# Design review: a minibinder against an Acidobacteriota luciferase domain protein

The surface covered by the binder has a helix rich in arginine and lysine, a neighboring segment with exposed backbone, and a loop bearing tyrosine and valine. It belongs to a luciferase domain-containing protein from an Acidobacteriota bacterium. Every structure and binding effect described here is computed, and none is measured.

Target sequence: MRNQIQQIQKEVISWNGVTSSPHRFGGIEFRFGDAEIGHLHLGGTLDIPFPISVRKQLLEEGLVEPHHYVPNSGWVTFRAAADNVPRALWLLQLSYLRYALKATRKLEPSGGPRTAALRQVFSELVRLVPRDTEAKEQPA

Starting binder, 77 residues: MTAEEKLEELLEFIEENGVEIIDVEEVEKEGRSPAIIHAPDPLDPDDQEDVVFDFDRVKEGESLDVYKSALKDQFGL

In silico complex, binder last:
């Protein structure tokens, strides 16, 4: 259990523009610039903000749970464990790319080539849901 | 400033920066009252982006500049 928290933290803080800070009760908050892209509790609970439509899709696919405290918001909960670290990272990557998109649109208000490339990466990432293993042969 | 006054100032900041607030929902759950700010997603205006403002994180004497900077990044301002 402790290993998956450190694995997630180490990978996420390596992403360009991402930093971490303390979250309440000893958790870890991940930020892009000053905005929170998600936080990870010491027990492995991962909470991530999404737009309502992305949240709806993730819930329908059984990939996340509603947030226990604000279940009617865009926030979702994922239970990170040693065998599902790739899915935890995938969820955080979805959130990160949204904030990166917002930042590139700020620099490219009419939608330049970097914004278009990031939108394509985000769209492909949403369609390619990792299973608990990396292989395409794992049964659902 | 009270937590409520800080929330009002953050809502004004959001609107002053051109973000149209759809609704503000206050959640009352066992000793805590976070506010959920519902606004259009800057990447897809037909979608909704929620900001959760937790009164426990905004204490008397804390600067709002950090929260405003976070809102700017959250809405791509």
């Amino acid at each position: 259990m402790r290993n998956q928290i450190q694995q997630i933290q180490k990978e996420v803080i390596s992403w360009n523009g991402v930093t971490s800070s303390p979250h309440r009760f000893g958790g870890i908050e991940f930020r892009f610039g000053d905005a929170e892209i998600g936080h990870l509790h010491l027990g492995g609970t991962l909470d991530i903000p999404f737009p309502i439509s992305v949240r709806k899709q993730l819930l329908e696919e059984g990939l996340v749970e509603p947030h226990h405290y604000v279940p009617n918001s865009g926030w979702v909960t994922f239970r990170a464990a040693a065998d599902n670290v790739p899915r935890a990272l995938w969820l955080l990557q979805l959130s990160y790319l949204r904030y990166a998109l917002k930042a590139t649109r700020k620099l490219e208000p009419s939608g330049g080539p970097r914004t278009a490339a990031l939108r394509q990466v985000f769209s492909e990432l949403v369609r390619l849901v990792p299973r608990d293993t990396e292989a395409k042969e794992q049964p659902a | 400033m009270t937590a409520e006054e800080k929330l009002e100032e953050l809502l004004e900041f959001i609107e002053e920066n051109g973000v149209e607030i759809i609704d503000v929902e206050e959640v009352e759950k066992e000793g805590r009252s976070p506010a959920i700010i519902h606004a259009p997603d800057p990447l897809d205006p037909d979608d909704q982006e929620d900001v959760v403002f937790d009164f426990d994180r905004v204490k008397e004497g804390e600067s709002l500049d950090v929260y405003k900077s976070a809102l700017k990044d959250q809405f791509g301002l």

The binder's second and third strands lie across the target's Ile52 and Val70, the loop between them meets the basic helix, and its second helix reaches target Asp34. Replacements are always in the binder. Each mutant is built on and compared with the reference, the best design so far.

## The strands and the second helix

The mutant p.Pro34Phe + p.Gln48Glu + p.Gln74Ser is favored by the calculation and becomes the reference. Binder Pro34 touches only Val70 in the target loop, whereas phenylalanine also reaches Tyr69, plausibly burying more nonpolar surface. Binder Glu48 keeps the backbone pairing with target Ile52. Ser74 gives up glutamine's contact with target Tyr99 but retains the backbone hydrogen bond to Lys102. Binder Glu30 also gains a hydrogen bond to target His68. No single replacement can be credited.

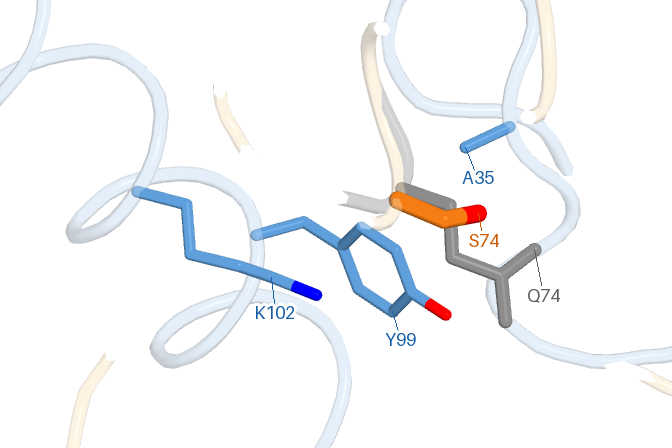
The site of p.Gln74Ser with target Ala35, Tyr99 and Lys102, with the old side chain gray, the new one orange and target residues blue. Throughout, dashed lines are the polar contacts of just the one model drawn; a bond that most other predictions lack is treated as absent in the text.

With p.His38Tyr + p.Ala70Tyr, predicted binding is essentially unchanged, so the reference stays. On the second strand, His38 only grazes target Asn72, while tyrosine bonds to that residue's backbone and lies against Ile52 and Ser73. In the binder's helix, position 70 trades target Asp34 for Ala35. Binder Leu43, Asp50 and Val52 each lose some contact, which may offset the gains.

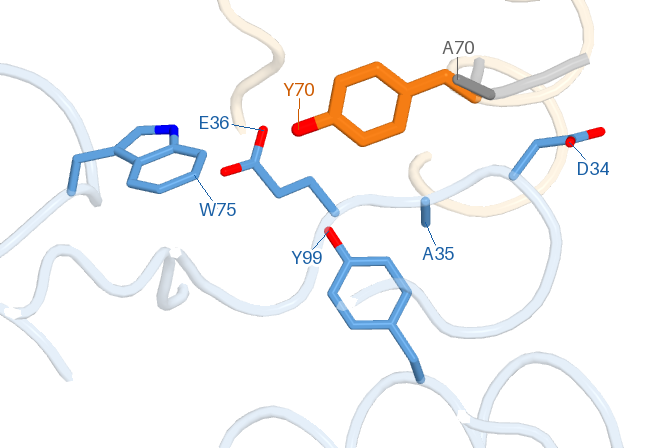
The site of p.Ala70Tyr with target Asp34, Ala35, Glu36, Trp75 and Tyr99.

## The loop facing the basic helix

Predicted binding is greatly reduced by p.Phe34Gln + p.Leu43His + p.Glu48Asp, and the mutant is dropped. It yields no reliable model of the complex, so only the old contacts can be read. Binder Phe34 covers target Tyr69 and Val70, and Leu43 nestles among Arg98, Leu101, Lys102 and Arg105. Arginine and lysine have long hydrocarbon stems that can accommodate a leucine. More polar residues may suit both patches poorly, and aspartate, a weaker strand former than glutamate, may disturb the pairing with target Ile52.

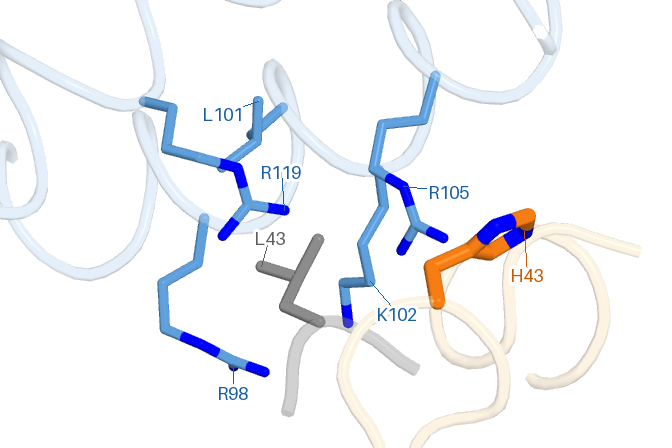
The site of p.Leu43His, laid onto the reference pose, with target Arg98, Leu101, Lys102, Arg105 and Arg119.

The calculation strongly disfavors p.Pro42Asp + p.Leu43Asp + p.Lys68Val. Binder Asp42 and Asp43 form salt bridges with target Lys102 and Arg105, respectively, but position 43 leaves Arg98, Leu101 and Lys102. Binder Asp41 shifts its salt bridge from target Arg98 to Lys102, and position 68 makes no lasting contact as either residue. Exposed ion pairs, which compete with water, seem a poor exchange for nonpolar burial here.

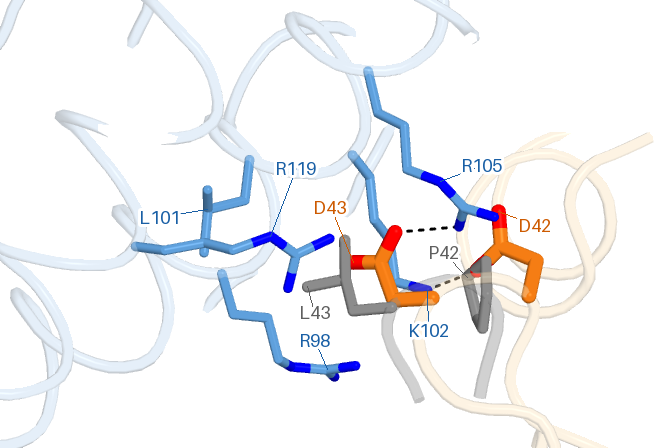
The sites of p.Pro42Asp and p.Leu43Asp with target Arg98, Leu101, Lys102, Arg105 and Arg119.

## Flanking loops, the third strand and the binder's tail

The pair p.Glu30Asp + p.Gly76Asn leaves predicted binding about the same and is not kept. In the loop after the first strand, aspartate preserves the hydrogen bond to target His68 but loses the wider contact. Near the binder's C-terminus, asparagine rests on target Lys102 and bonds to its backbone, where glycine scarcely reaches. Other contacts come and go, including the loss of binder Leu43's contact with target Arg98.

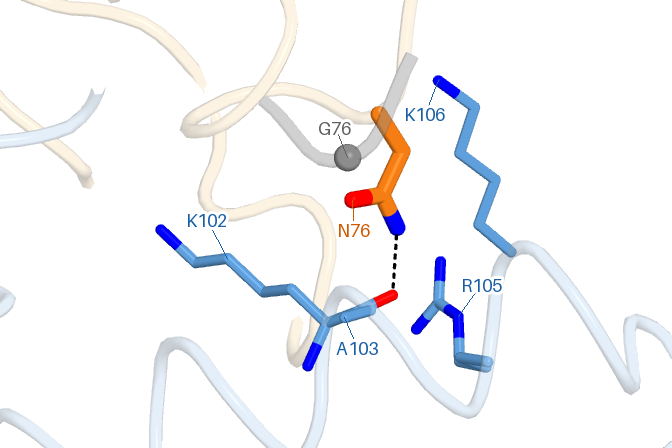
The site of p.Gly76Asn with target Lys102, Ala103, Arg105 and Lys106.

Combining p.Val52Tyr + p.Ser69Lys is predicted to diminish binding sharply, and no dependable pose emerges. In the reference, binder Val52 on the third strand fits against target Val70 and Trp75, where tyrosine may be too large. Lysine may also fail to reproduce the short hydrogen bond from binder Ser69 to target Asp34. Neither explanation is tested alone.

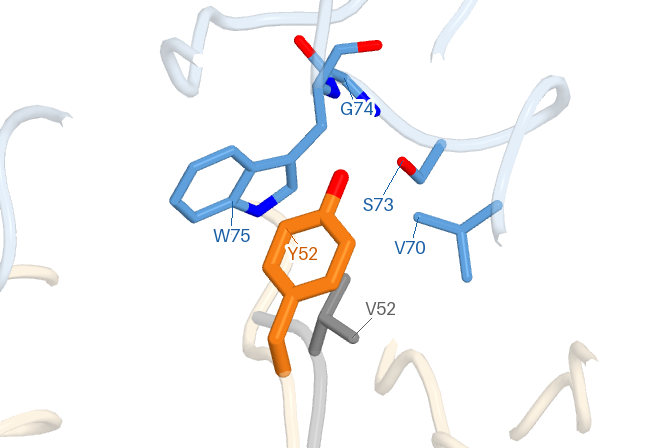
The site of p.Val52Tyr, laid onto the reference pose, with target Val70, Ser73, Gly74 and Trp75.

For p.Leu43Met + p.Leu77Ile, predicted binding is reduced. Binder Met43 still meets target Leu101, Lys102 and Arg105 and makes a backbone hydrogen bond to Arg119, but it misses Arg98. Next door, binder Asp41 loses its salt bridge to target Arg98, and Pro42 slips off Lys102. Terminal Ile77 keeps leucine's backbone bond to target Lys106, so the unsettled loop is the likelier cause.

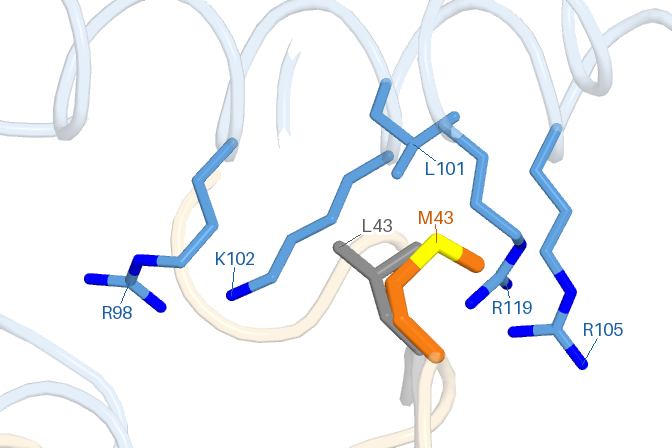
The site of p.Leu43Met with target Arg98, Leu101, Lys102, Arg105 and Arg119.

Together, p.Asp50Thr + p.Leu77Gln are predicted to boost binding, and both are carried forward. Binder Thr50 keeps aspartate's contacts with target Ile52 and Ser73 and its hydrogen bond to the Gly74 backbone. Gln77 loses the backbone bond to target Lys106 and only brushes it. The contacts do not explain the gain. One possibility is that threonine, uncharged and well suited to strands, is cheaper to bury beside an isoleucine.

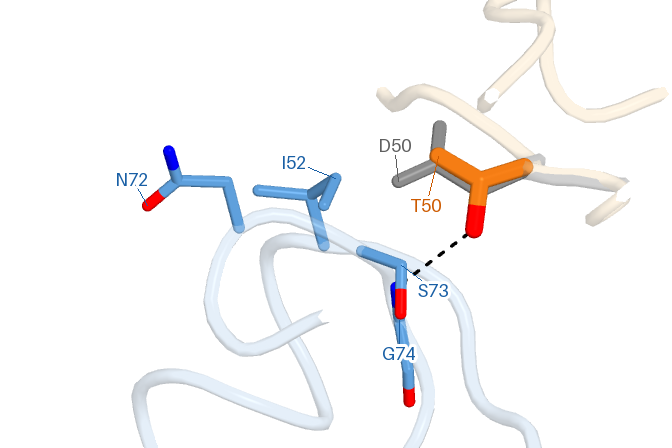
The site of p.Asp50Thr with target Ile52, Asn72, Ser73 and Gly74.

The mutant p.Glu48Trp + p.Ser69Lys is disfavored by the calculation. Despite its size, binder Trp48 finds no partner beyond target Ile52, with the same backbone pairing as before. Lys69 stays beside target Asp34 but loses serine's hydrogen bond and forms no salt bridge in its place. That loss could contribute here and in the earlier mutant containing Lys69.

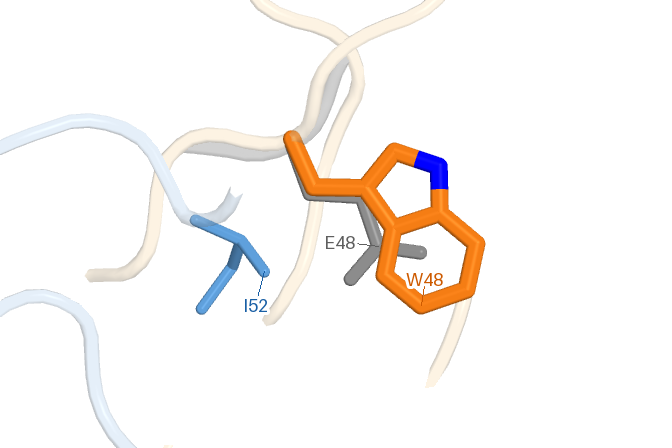
The site of p.Glu48Trp with target Ile52.

Predicted binding hardly moves with p.Glu25Gln + p.Lys29Arg, and the reference is retained. Both lie on the first strand. Binder Gln25 turns a glancing contact with target Asn72 into a hydrogen bond. Arg29 keeps lysine's bond to the target His68 backbone and its contact with Tyr69, and extends to Pro71. These additions at the rim may be too exposed to count for much.

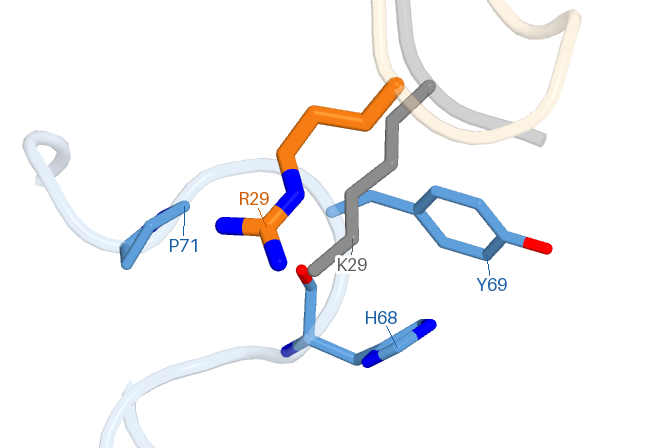
The site of p.Lys29Arg with target His68, Tyr69 and Pro71.

## The patch around target Arg24 and the helix at Tyr99

Introducing p.Leu43Phe + p.Arg57Val + p.Glu60Lys reduces predicted binding. Like methionine, binder Phe43 keeps target Leu101, Lys102 and Arg105 but misses Arg98, and binder Pro42 again loses Lys102. In the loop after the third strand, Val57 still touches target Arg24 but gives up arginine's salt bridge to Glu29, along with its like-charge approach to Arg31. Binder Lys60 puts a positive charge near target Arg24, where glutamate had no steady contact. Both loops may share the cost.

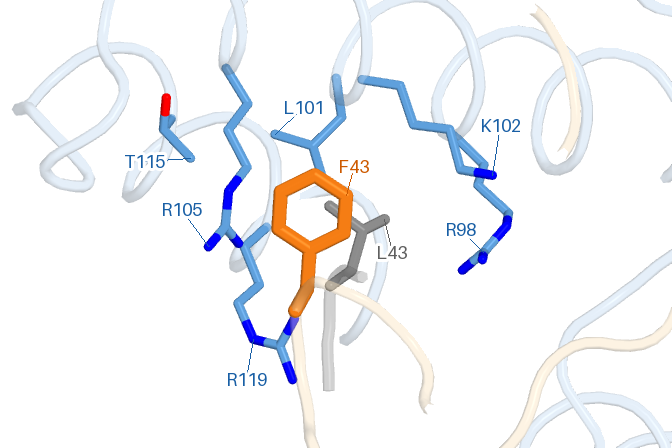
The site of p.Leu43Phe with target Arg98, Leu101, Lys102, Arg105, Thr115 and Arg119.

With p.Arg57Glu + p.Ser74Asn, predicted binding is improved, making this the new reference. Binder Arg57 pairs with target Glu29 but sits near Arg24 and Arg31, whereas glutamate forms a salt bridge with Arg24. Binder Asn74 keeps the backbone bond to target Lys102 and adds both contact and a hydrogen bond with Tyr99. Elsewhere, binder Glu25 bonds to target Asn72, and the backbone of binder Lys72 bonds to target Lys106. Better charge matching and the longer reach of the amide are both plausible contributors.

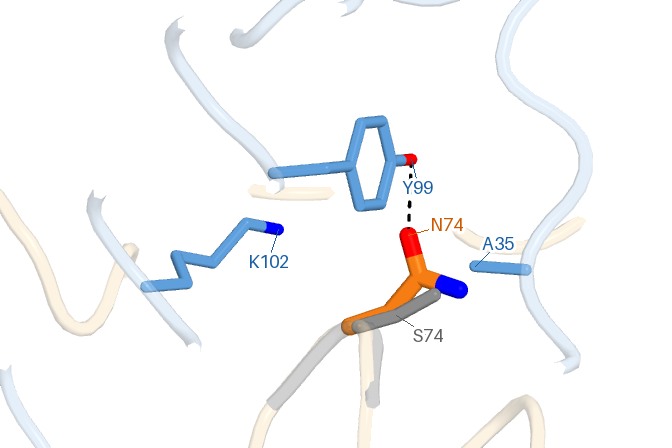
The site of p.Ser74Asn with target Ala35, Tyr99 and Lys102.

## The strands and their connecting loops

The replacements p.Glu30Ile + p.Glu48Ile are predicted to diminish binding. Binder Ile30 touches target Tyr69 but abandons glutamate's hydrogen bond to His68. Its neighbors suffer too: binder Lys29 loses its bond to the target His68 backbone, and binder Arg32 leaves target Tyr69. Ile48 preserves the pairing with target Ile52, which points tentatively to position 30.

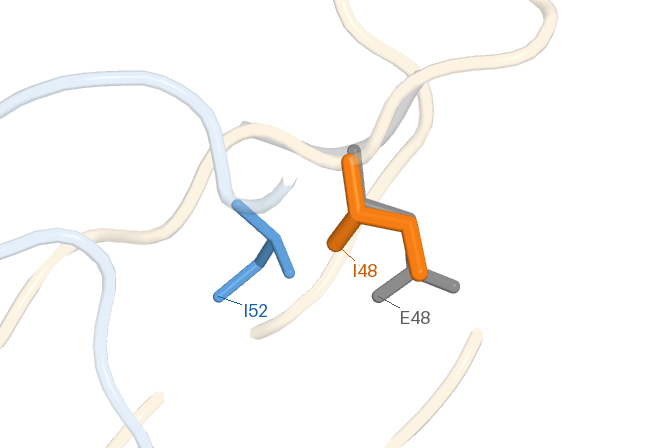
The site of p.Glu48Ile with target Ile52.

A large reduction in predicted binding follows p.Ile36Thr + p.Leu43Pro + p.Glu57Lys, whose placement on the target is too uncertain to interpret. Threonine offers less nonpolar surface than binder Ile36 presents to target Val70 and Ser73. Proline shortens the side chain at 43 and constrains its loop. Lysine at 57 would face target Arg24 with a like charge. Any of these could matter.

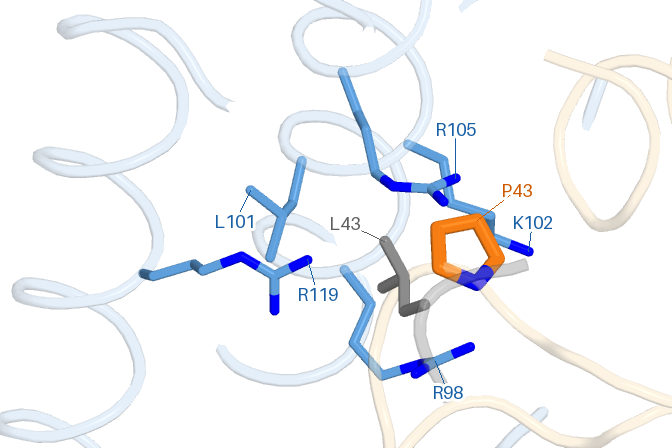
The site of p.Leu43Pro, laid onto the reference pose, with target Arg98, Leu101, Lys102, Arg105 and Arg119.

The combination p.Leu43Gln + p.Glu57Leu + p.Val66Thr is heavily disfavored by the calculation, again without a trustworthy complex. Glutamine would put a polar amide where binder Leu43 meets target Leu101, and leucine at 57 cannot form the salt bridge to target Arg24. Binder Val66, in the second helix, only skims target Asp34, making its replacement a less obvious cause.

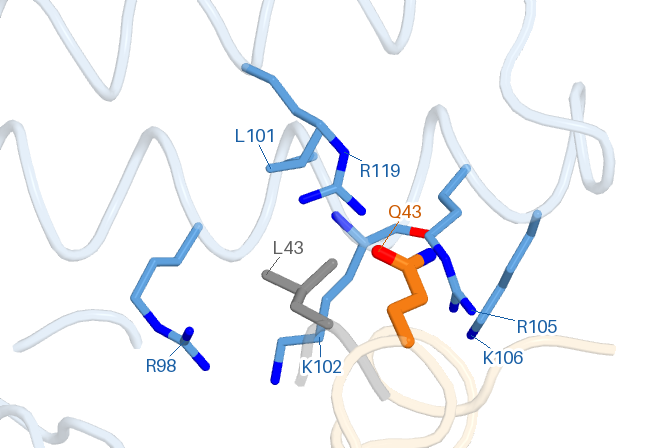
The site of p.Leu43Gln, laid onto the reference pose, with target Arg98, Leu101, Lys102, Arg105, Lys106 and Arg119.

Predicted binding is reduced for p.Pro42Asp + p.Thr50Ser. Binder Asp42 keeps the backbone bond to target Arg105 and adds a salt bridge to it, but loses proline's contact with Lys102. Binder Ser50 retains target Ser73 and the Gly74 hydrogen bond, yet without threonine's methyl group it no longer reaches Ile52. Once more, a new ion pair does not appear to repay lost nonpolar contact.

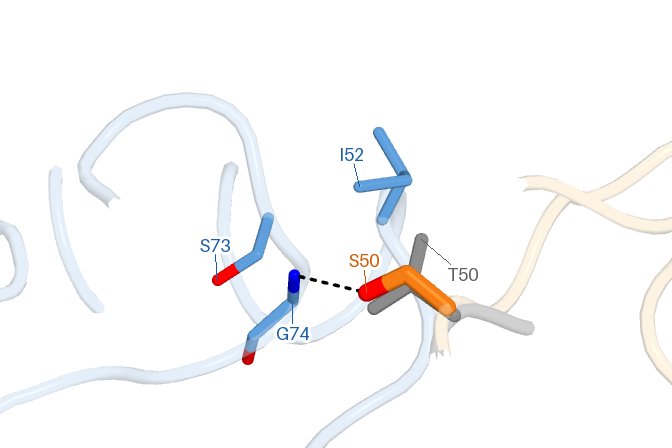
The site of p.Thr50Ser with target Ile52, Ser73 and Gly74.

The calculation disfavors p.Ile36Ser + p.Asp41Trp + p.Glu49Val. Binder Ser36 loses target Val70 and only grazes Ser73. Trp41 spreads over target Pro51, Arg98 and Phe122, and Val49 touches Pro51, but the salt bridges from binder Asp41 to target Arg98 and from binder Glu49 to target Arg98 and Lys102 are gone. Binder Pro42 and Leu43 also lose some contact. The new hydrophobic surface apparently fails to cover these losses.

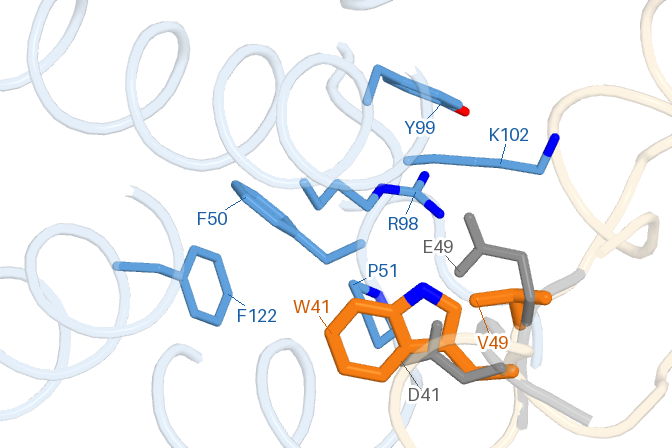
The sites of p.Asp41Trp and p.Glu49Val with target Phe50, Pro51, Arg98, Tyr99, Lys102 and Phe122.

## What the target wants from a binder

The best design carries p.Pro34Phe + p.Gln48Glu + p.Asp50Thr + p.Arg57Glu + p.Gln74Asn + p.Leu77Gln relative to the start. Its predicted binding is greatly improved, and its interface is modelled with confidence.

Final binder: MTAEEKLEELLEFIEENGVEIIDVEEVEKEGRSFAIIHAPDPLDPDDEETVVFDFDEVKEGESLDVYKSALKDNFGQ

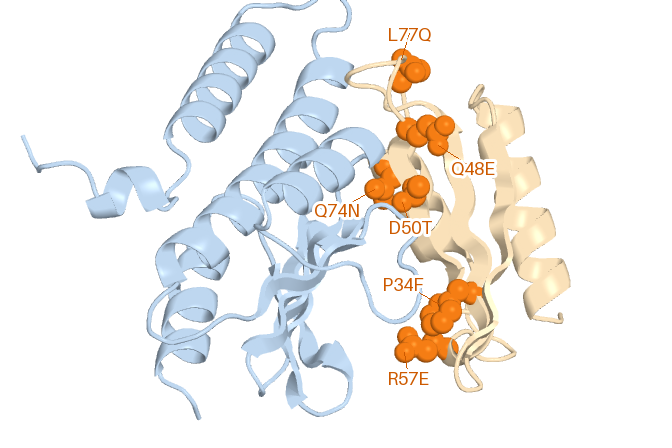
The whole final complex, with the target pale blue, the binder pale orange and side chains that differ from the start as orange spheres.

Because every mutant combines replacements, preferences at single positions are inferences. At the target's basic helix, the predictions favor a nonpolar center with acidic flanks: binder Pro42 and Leu43 against the hydrocarbon stems and Leu101, with binder Asp41 and Glu49 pairing with the charged tips. Every mutant that replaces Leu43 is disfavored, less severely with methionine or phenylalanine than with a polar residue or proline.

Over target Tyr69 and Val70, the predictions favor hydrophobic cover from binder Phe34, Ile36 and a compact Val52. Target Ile52 takes backbone pairing from binder position 48, where hydrophobic replacements show no benefit, and contact from binder Thr50, which also bonds to target Gly74.

Around the rim, they favor matched polar partners: binder Glu30 for target His68, binder Glu57 for target Arg24, binder Ser69 for target Asp34, and binder Asn74 for target Tyr99. The changes to avoid are aspartate at binder positions 42 and 43, small polar residues at 36, lysine at 69, added positive charge near target Arg24, and hydrophobic side chains in place of established salt bridges or hydrogen bonds.